The target was the archaeal small ribosomal subunit protein uS10.

Target sequence: MAKQTKIKLTSTSIDELNNVISLIKEVIDRTGANVRGPVPLPTKILRVSPRKSPCGEGVSTYHKFQMRIHRRIYIFDTLNDRALQQITRLPIPTTVKVELFM

Starting nanobody, numbered sequentially along the chain: QVQLQESGGGLVQAGGSLRLSCAASGRGVDFSNMGWYRQAPGKERELVATISRYQILIYADSVRGRFTIARDNAKNTVYLQMNSLNPEDTAVYYCNAQRDYDDGDPSEDYWGQGTQVTVSS

Folding the sequences together gives this model.
Amino acid sequence: MAKQTKIKLTSTSIDELNNVISLIKEVIDRTGANVRGPVPLPTKILRVSPRKSPCGEGVSTYHKFQMRIHRRIYIFDTLNDRALQQITRLPIPTTVKVELFM
Amino acid sequence: QVQLQESGGGLVQAGGSLRLSCAASGRGVDFSNMGWYRQAPGKERELVATISRYQILIYADSVRGRFTIARDNAKNTVYLQMNSLNPEDTAVYYCNAQRDYDDGDPSEDYWGQGTQVTVSS
């Protein structure tokens, strides 16, 4: 029970996140590892409210900008070395952060 | 042919920080994976952290949230930022690099000589 592996994925793009998840699932299926998950984490929202300053002063308008950070955690009972080697070779886009904890 | 040079080790008090660096030189330094392992006296070498060329990160659970690995592919250098150090982190830290083996050769690991990290209480 001491060798659980957690895979945390983080991205601002849900489409690219799901693509990376599919790649990881293919590796897991190919190597036969047991999976508990995915466990979706709450979306972290970063809000940026830039103030629009007209040259004349006295009027404040702003636009709300949001950055949504989507997160997923997968928990495996044990990853073998073959699965780990294949996962680390996956070509993932820079918009997706993949972290494994062992 | 390939040389891994570690730096940044030393003595630090508990709660302190150190940053390890490992620069790869030589031929064929486009590694698929680079990282750090450690070995305390009387124990087996254990994973600390690795980072792939695509920025896939692996951490030992024991260092989660305290250590951060980063890689500069242009400089063929990997860094390990170690924060909130405790005496259990005392070990020799070894840089490791792995080459892709998809071109028919067996995968090869390259290792540095190791750098001592000592955390006093």

All structures and effects described here were predicted by a model, and none was checked by experiment.

The first mutant combined p.Ile56Leu, p.Leu57Tyr and p.Tyr59Ile in the nanobody's CDR2. Ile56 had packed against the target's Thr88, Ile92 and Val98. Leu57 had made backbone hydrogen bonds with target Val98 and Leu100 while touching Glu99, and Tyr59 had made them with Leu100 and Met102 while touching Phe101. Predicted affinity was far lower than for the starting design, which remained the reference. No reliable binding mode emerged. The backbone bonds suggested that CDR2 paired with a target strand, an arrangement that any of these mutations might have disturbed.

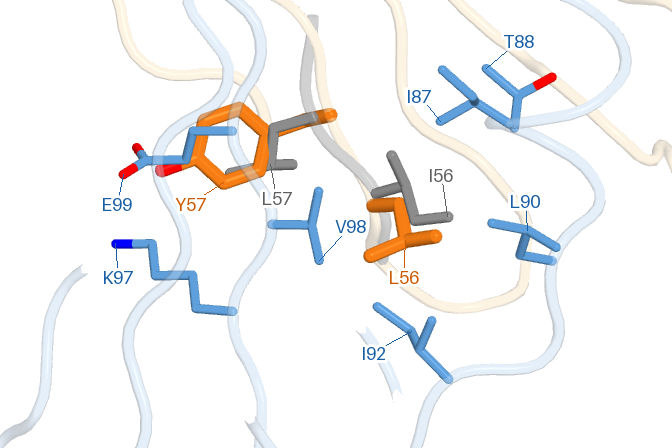
p.Ile56Leu and p.Leu57Tyr, overlaid on the reference pose near target Thr88, Ile92, Val98 and Glu99, with old side chains gray, new ones orange and target residues blue. Here and below, any dashes link polar atoms that lie close in one sampled model; the description keeps to bonds found in a majority of the models.

Next came p.Tyr54Leu alone, replacing a CDR2 ring that lay against the target's Arg89, Leu90 and Pro91. It was predicted to be severely damaging, and the nanobody could no longer be placed with confidence. Leucine is hydrophobic too, so this patch probably needed something more specific, such as tyrosine's broad, flat ring.

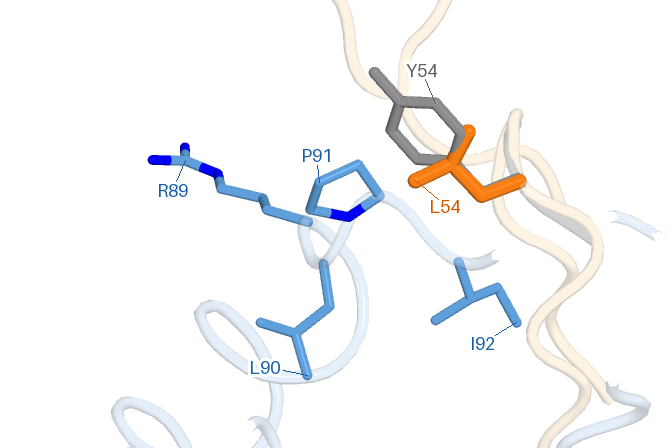
p.Tyr54Leu, overlaid on the reference pose beside target Arg89, Leu90 and Pro91.

Pairing p.Tyr54Leu with p.Ile56Pro changed both that ring and the side chain resting on target Thr88, Ile92 and Val98. The pair was expected to hurt greatly, again leaving the complex uncertain. Proline restricts the backbone and lacks an amide hydrogen, but p.Tyr54Leu had been enough for such a loss, so proline's share was unknown.

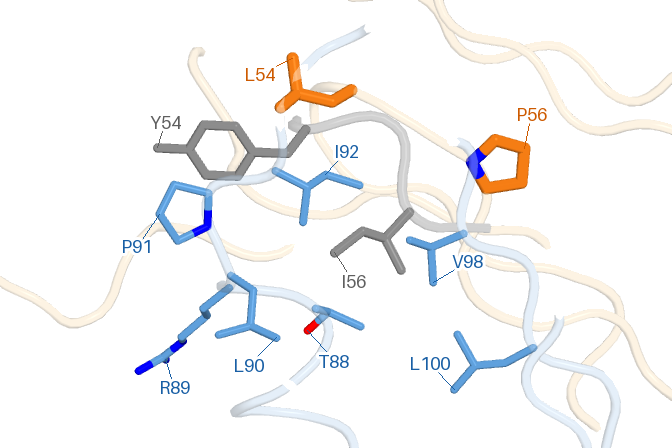
p.Ile56Pro and p.Tyr54Leu, set on the reference pose with target Thr88, Pro91, Ile92 and Val98.

The mutations p.Ile56Met and p.Ile58Phe replaced two CDR2 isoleucines that shared the target's Thr88, with Ile58 also reaching target Leu100 and Met102. Predicted affinity fell steeply, and no dependable pose was found. Both replacements were nonpolar, which pointed to shape: a flexible methionine or a bulky ring may have fitted poorly where compact, branched side chains had sat.

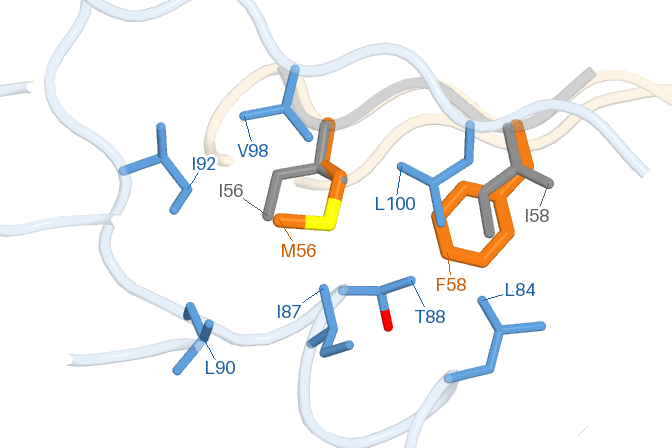
p.Ile56Met and p.Ile58Phe, shown with target Thr88, Ile92, Val98 and Leu100.

In another mutant, p.Tyr54Asp removed the ring from target Arg89, Leu90 and Pro91, while p.Asp100Val altered a CDR3 residue that only grazed Arg89. This was predicted to be highly damaging, with no trustworthy placement. Losing the ring was a plausible cause, since a short carboxylate could hardly cover leucine and proline.

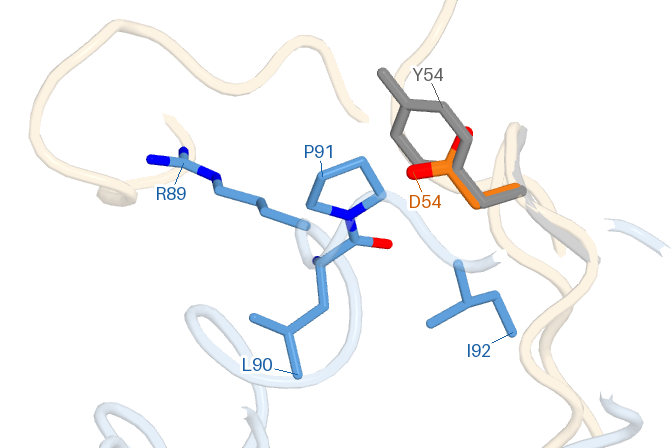
p.Tyr54Asp, superimposed on the reference pose next to target Arg89, Leu90 and Pro91.

With p.Ile56Asp and p.Ile58Leu, the isoleucines covering target Thr88, Ile92, Val98, Leu100 and Met102 were changed again. Predicted affinity was much lower and the pose unresolved. Burying aspartate among nonpolar groups would cost it its water, although the subtler change to leucine may also have mattered.

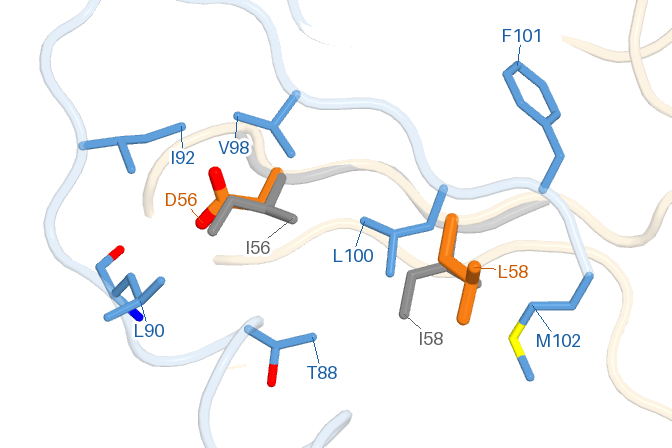
p.Ile56Asp and p.Ile58Leu, placed on the reference pose among target Thr88, Ile92, Val98, Leu100 and Met102.

Three residues were made smaller by p.Ile56Ser, p.Leu57Gly and p.Asp100Ser. The first two had lain along the target strand at Val98 and Glu99, and the third had brushed target Arg89. The combination was expected to hurt badly, and it yielded no convincing complex. Serine probably removed useful packing at position 56, while glycine could have loosened the paired backbone.

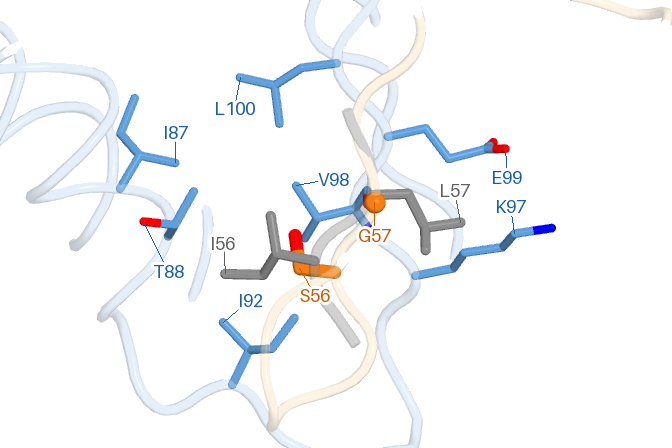
p.Ile56Ser and p.Leu57Gly, overlaid on the reference pose by target Ile92, Val98 and Glu99.

The single mutation p.Asp109Asn neutralized a CDR3 residue that had no lasting contact with the target. It was predicted to be advantageous, and this mutant became the reference. Asn109 made no steady contact either, but the nanobody's Ser107 gained a hydrogen bond to target Arg89. The benefit was therefore probably indirect, perhaps through the way CDR3 settled.

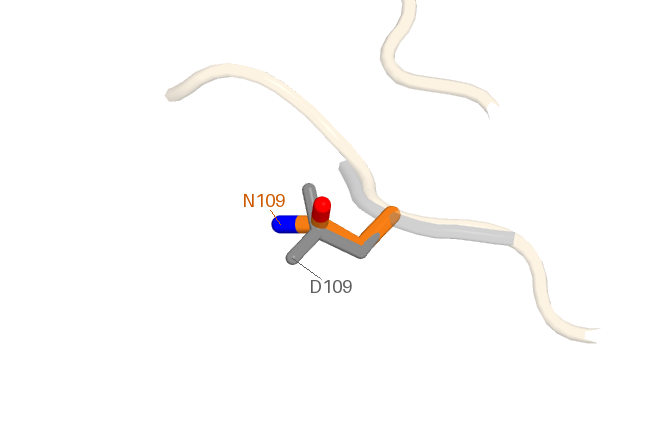
p.Asp109Asn, with no target residue near enough to be drawn.

Onto this background came p.Asp30Asn and p.Ser32Asn, at CDR1 positions without steady target contacts, and p.Ser107Pro, at the serine newly bonded to Arg89. Predicted affinity was higher, so all three were carried into the reference. Asn30 stayed free of steady contacts, Asn32 lightly touched target Thr88 and Arg89, and Pro107 exchanged the hydrogen bond for a slight contact with target Gln85. The nanobody's Asn33 also gained a hydrogen bond to Thr88. Proline may have stiffened CDR3, but no one mutation could be credited.

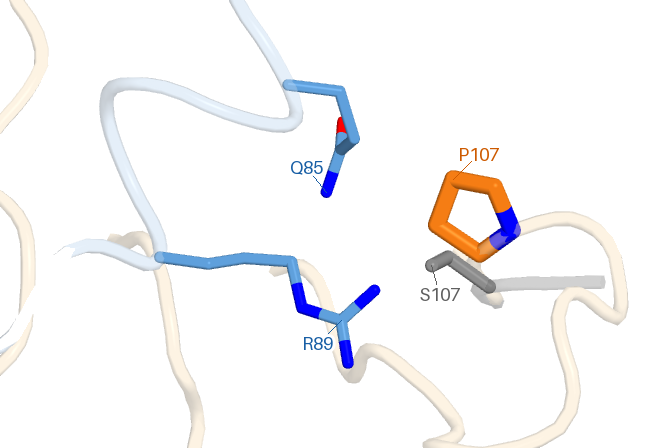
p.Ser107Pro, shown with target Gln85 and Arg89.

At a neighboring CDR3 position with no regular target partner, p.Glu108Ile swapped an acid for a hydrophobic group. Predicted affinity was essentially unchanged, and the reference was kept. Isoleucine found no partner either, so removing negative charge was apparently not a general route to improvement.

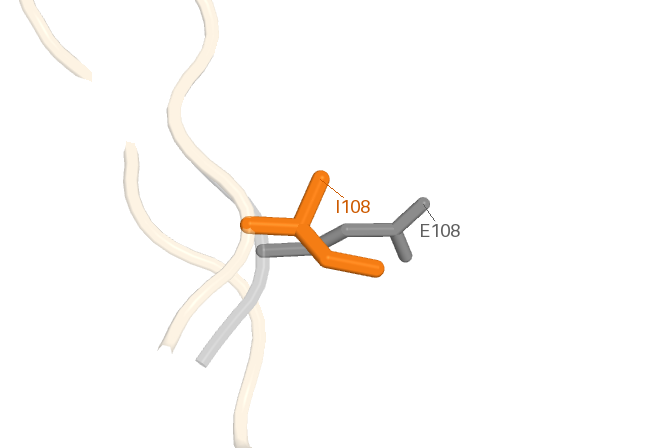
p.Glu108Ile, with no target residue close enough to appear.

The following mutant carried p.Asn33Gln, p.Tyr59Phe and p.Tyr101Gln. Asn33 had hydrogen-bonded to target Thr88, Tyr59 had paired with the strand and packed on target Phe101, and CDR3's Tyr101 had skimmed target Arg89. The set was predicted to be tolerated, without displacing the reference. Gln33 packed against Thr88, while Gln101 had no steady contact and the nanobody's Asp100 lost its packing on Arg89. Phe59 kept the backbone bonds and the Phe101 contact, suggesting that the tyrosine hydroxyl was dispensable.

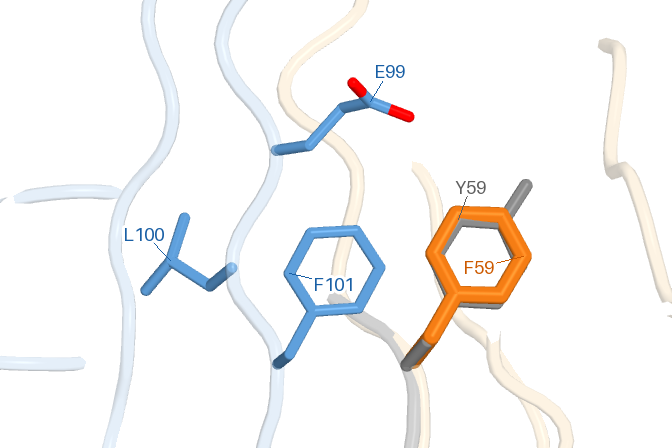
p.Tyr59Phe beside target Glu99, Leu100 and Phe101.

Opposite charges entered CDR2 through p.Tyr54Glu and p.Gln55Arg, replacing the ring on the target's Arg89 to Pro91 stretch and a glutamine that just reached target Val98. Predicted affinity dropped sharply, and the binding mode became uncertain. Like leucine and aspartate, glutamate probably could not substitute for the ring, though arginine might have added to the loss.

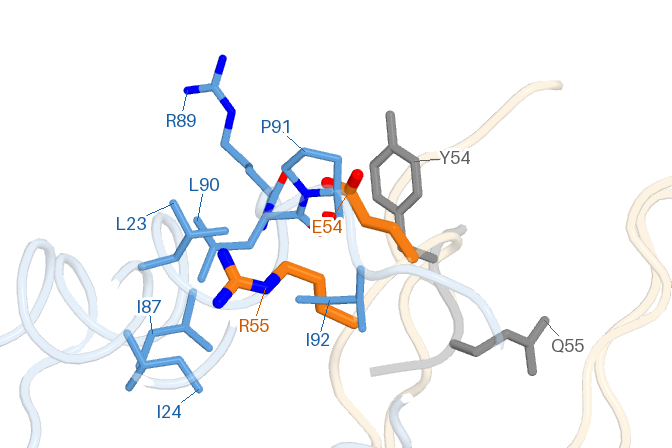
p.Tyr54Glu and p.Gln55Arg, laid over the reference pose near target Ile87, Arg89, Leu90 and Pro91.

The mutations p.Ser52Ala, p.Ile58Phe and p.Asp100Glu were then tried together. In the reference, CDR2's Ser52 packed on target Thr88, Ile58 on target Leu100 and Met102, and Asp100 on target Arg89. They were expected to hurt severely, and no credible pose remained. Phe58 had now appeared in two mutants with this result, consistent with crowding, but never by itself.

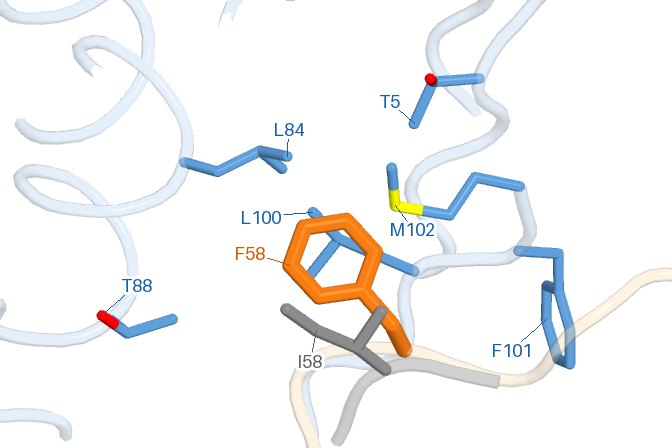
p.Ile58Phe, overlaid on the reference pose with target Thr88, Leu100 and Met102.

Larger side chains arrived with p.Asn32Gln, p.Ile56Phe and p.Leu57Phe. Asn32 had been at the fringe of target Thr88 and Arg89, Ile56 against Thr88, Ile92 and Val98, and Leu57 over Glu99. The mutant was predicted to be very damaging and could not be positioned reliably. One or both rings may have been too bulky for the close approach that strand pairing requires.

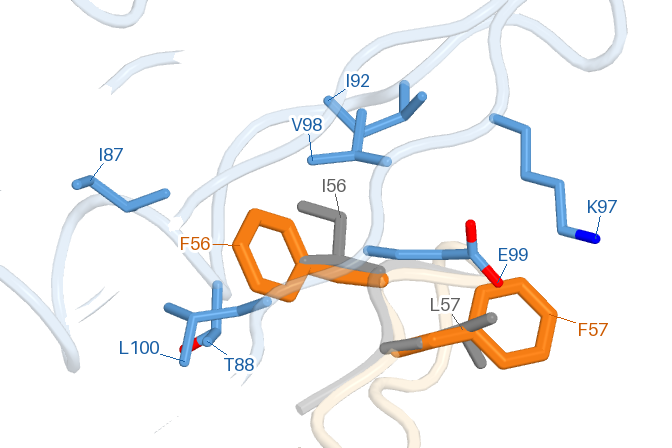
p.Ile56Phe and p.Leu57Phe, shown with target Ile92, Lys97, Val98 and Glu99.

Another mutant joined p.Leu57Met, at the strand-pairing residue over target Glu99, with p.Tyr101Trp, at the ring that skimmed target Arg89. Predicted affinity stayed about level, and neither mutation was kept. Met57 preserved the backbone bonds and packed on target Lys97 as well as Glu99, while Trp101 made no steady contact. The nanobody's Ser52 gained a hydrogen bond to the backbone of target Thr88, and Asn33 lost its bond to that residue. Position 57 thus seemed to accept a flexible nonpolar chain that left the pairing intact.

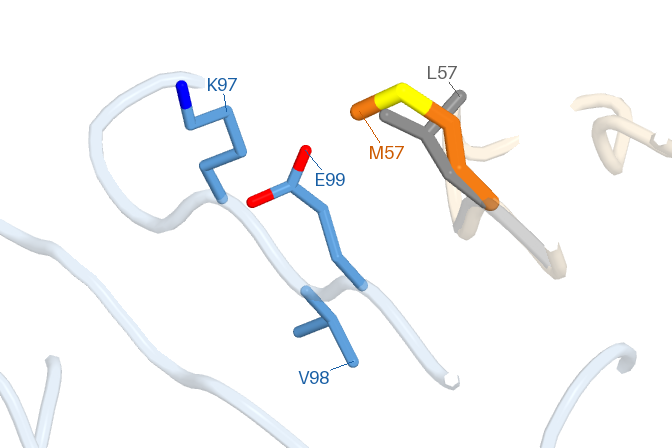
p.Leu57Met alongside target Lys97, Val98 and Glu99.

With p.Asn33Leu and p.Asp105Arg, CDR1 gave up its hydrogen bond to target Thr88, and a CDR3 residue lacking steady contacts reversed its charge. The pair was expected to help and became the new reference. Leu33 packed on Thr88, whereas Arg105 found no steady partner. The nanobody's Ser52 no longer packed on Thr88, nor Tyr54 on target Arg89. Leucine may have suited threonine's methyl group, but Gln33 had also packed there without a net gain, and an indirect effect of Arg105 remained possible.

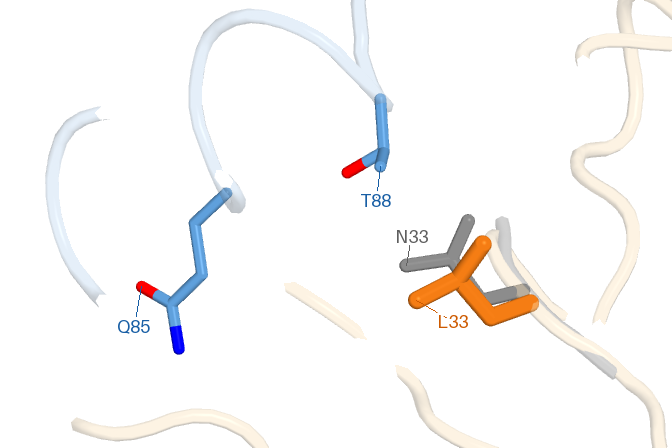
p.Asn33Leu with target Gln85 and Thr88.

Next, p.Tyr59Arg replaced the ring on target Phe101, and p.Asp102Glu lengthened a CDR3 residue that formed a salt bridge with target Arg89. Predicted affinity was far lower. The pose shifted, and Arg59 retained the backbone bonds but lost the packing on Phe101. Glu102 made only slight contact with Arg89, and framework Arg64 no longer sat near the like-charged target Lys6. Backbone pairing alone seemed insufficient, with the lost ring contact and the lost salt bridge both plausible causes.

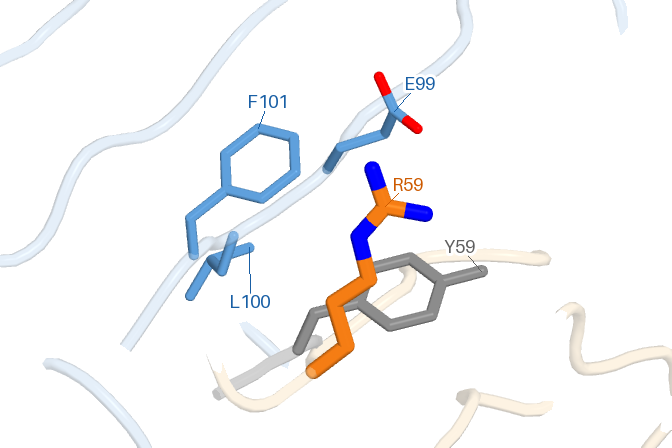
p.Tyr59Arg next to target Glu99, Leu100 and Phe101.

The pair p.Tyr54Phe and p.Ile58Ser took the hydroxyl from the ring on target Leu90, Pro91 and Ile92, and shortened the side chain on target Leu100 and Met102. It was predicted to be damaging, though less so than the earlier mutants at these positions. Phe54 held Leu90 and Pro91 but not Ile92. Ser58 hardly reached its partners, and framework Leu47 gained packing on Met102. The retained ring may have preserved the pose, with thinner packing at either position explaining the decline.

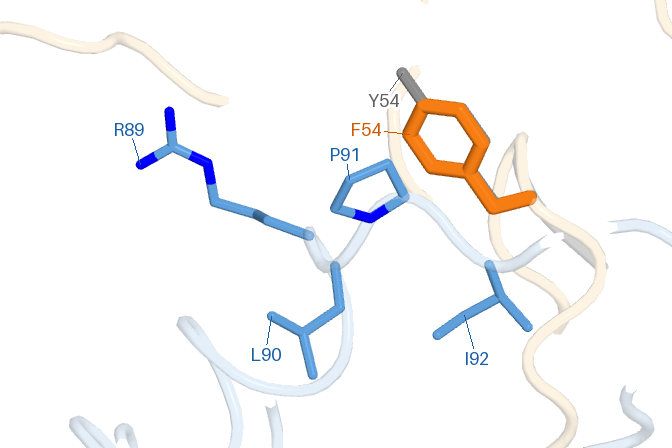
p.Tyr54Phe against target Arg89, Leu90, Pro91 and Ile92.

On its own, p.Ile56Lys put a long, charged side chain where isoleucine had packed on target Thr88, Ile92 and Val98. It was expected to hurt greatly and gave no reliable complex. Burying a charge was probably costly. Since nonpolar replacements had also appeared only in poor mutants, isoleucine's particular shape may have mattered too.

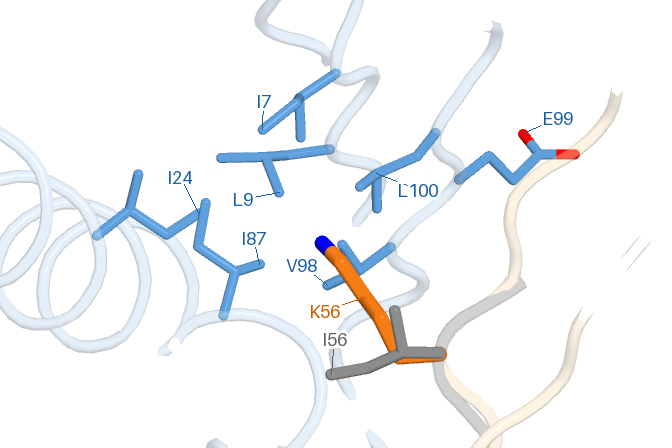
p.Ile56Lys, set on the reference pose near target Ile87, Val98 and Leu100.

The best design overall carried p.Asp30Asn, p.Ser32Asn, p.Asn33Leu, p.Asp105Arg, p.Ser107Pro and p.Asp109Asn. Its predicted affinity was far higher than that of the starting nanobody, and its interface was modelled with confidence.

Final sequence: QVQLQESGGGLVQAGGSLRLSCAASGRGVNFNLMGWYRQAPGKERELVATISRYQILIYADSVRGRFTIARDNAKNTVYLQMNSLNPEDTAVYYCNAQRDYDDGRPPENYWGQGTQVTVSS

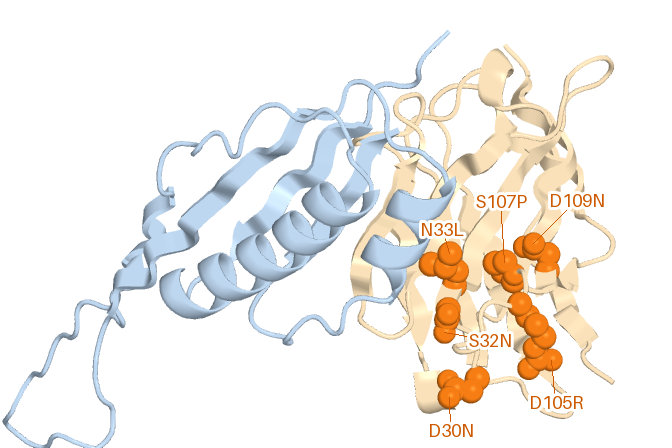
The whole final complex, with the target pale blue, the nanobody pale orange and side chains that differ from the start as orange spheres.

The predictions favored an unchanged CDR2 paired with the target's last strand, with nanobody residues 57, 59 and 61 making backbone hydrogen bonds along target Val98, Leu100 and Met102. Position 54 appeared to need an aromatic ring, preferably tyrosine, over target Leu90, Pro91 and Ile92. Isoleucine was favored at 56, against target Thr88, Ile92 and Val98, and at 58, against Leu100 and Met102. Position 57 accepted leucine or methionine, and position 59 accepted tyrosine or phenylalanine on target Phe101.

Around this core, the favored design placed Leu33 on target Thr88, Pro107 on Gln85, and Asp100 and Asp102 at Arg89, the latter in a salt bridge. The predictions argued against losing the rings at 54 and 59, and against charged, small or bulky replacements at 56 and 58, although most of those were tried only in combination. Every predicted gain came from CDR1 or CDR3, sometimes without a direct contact, which made those loops the more promising places to vary.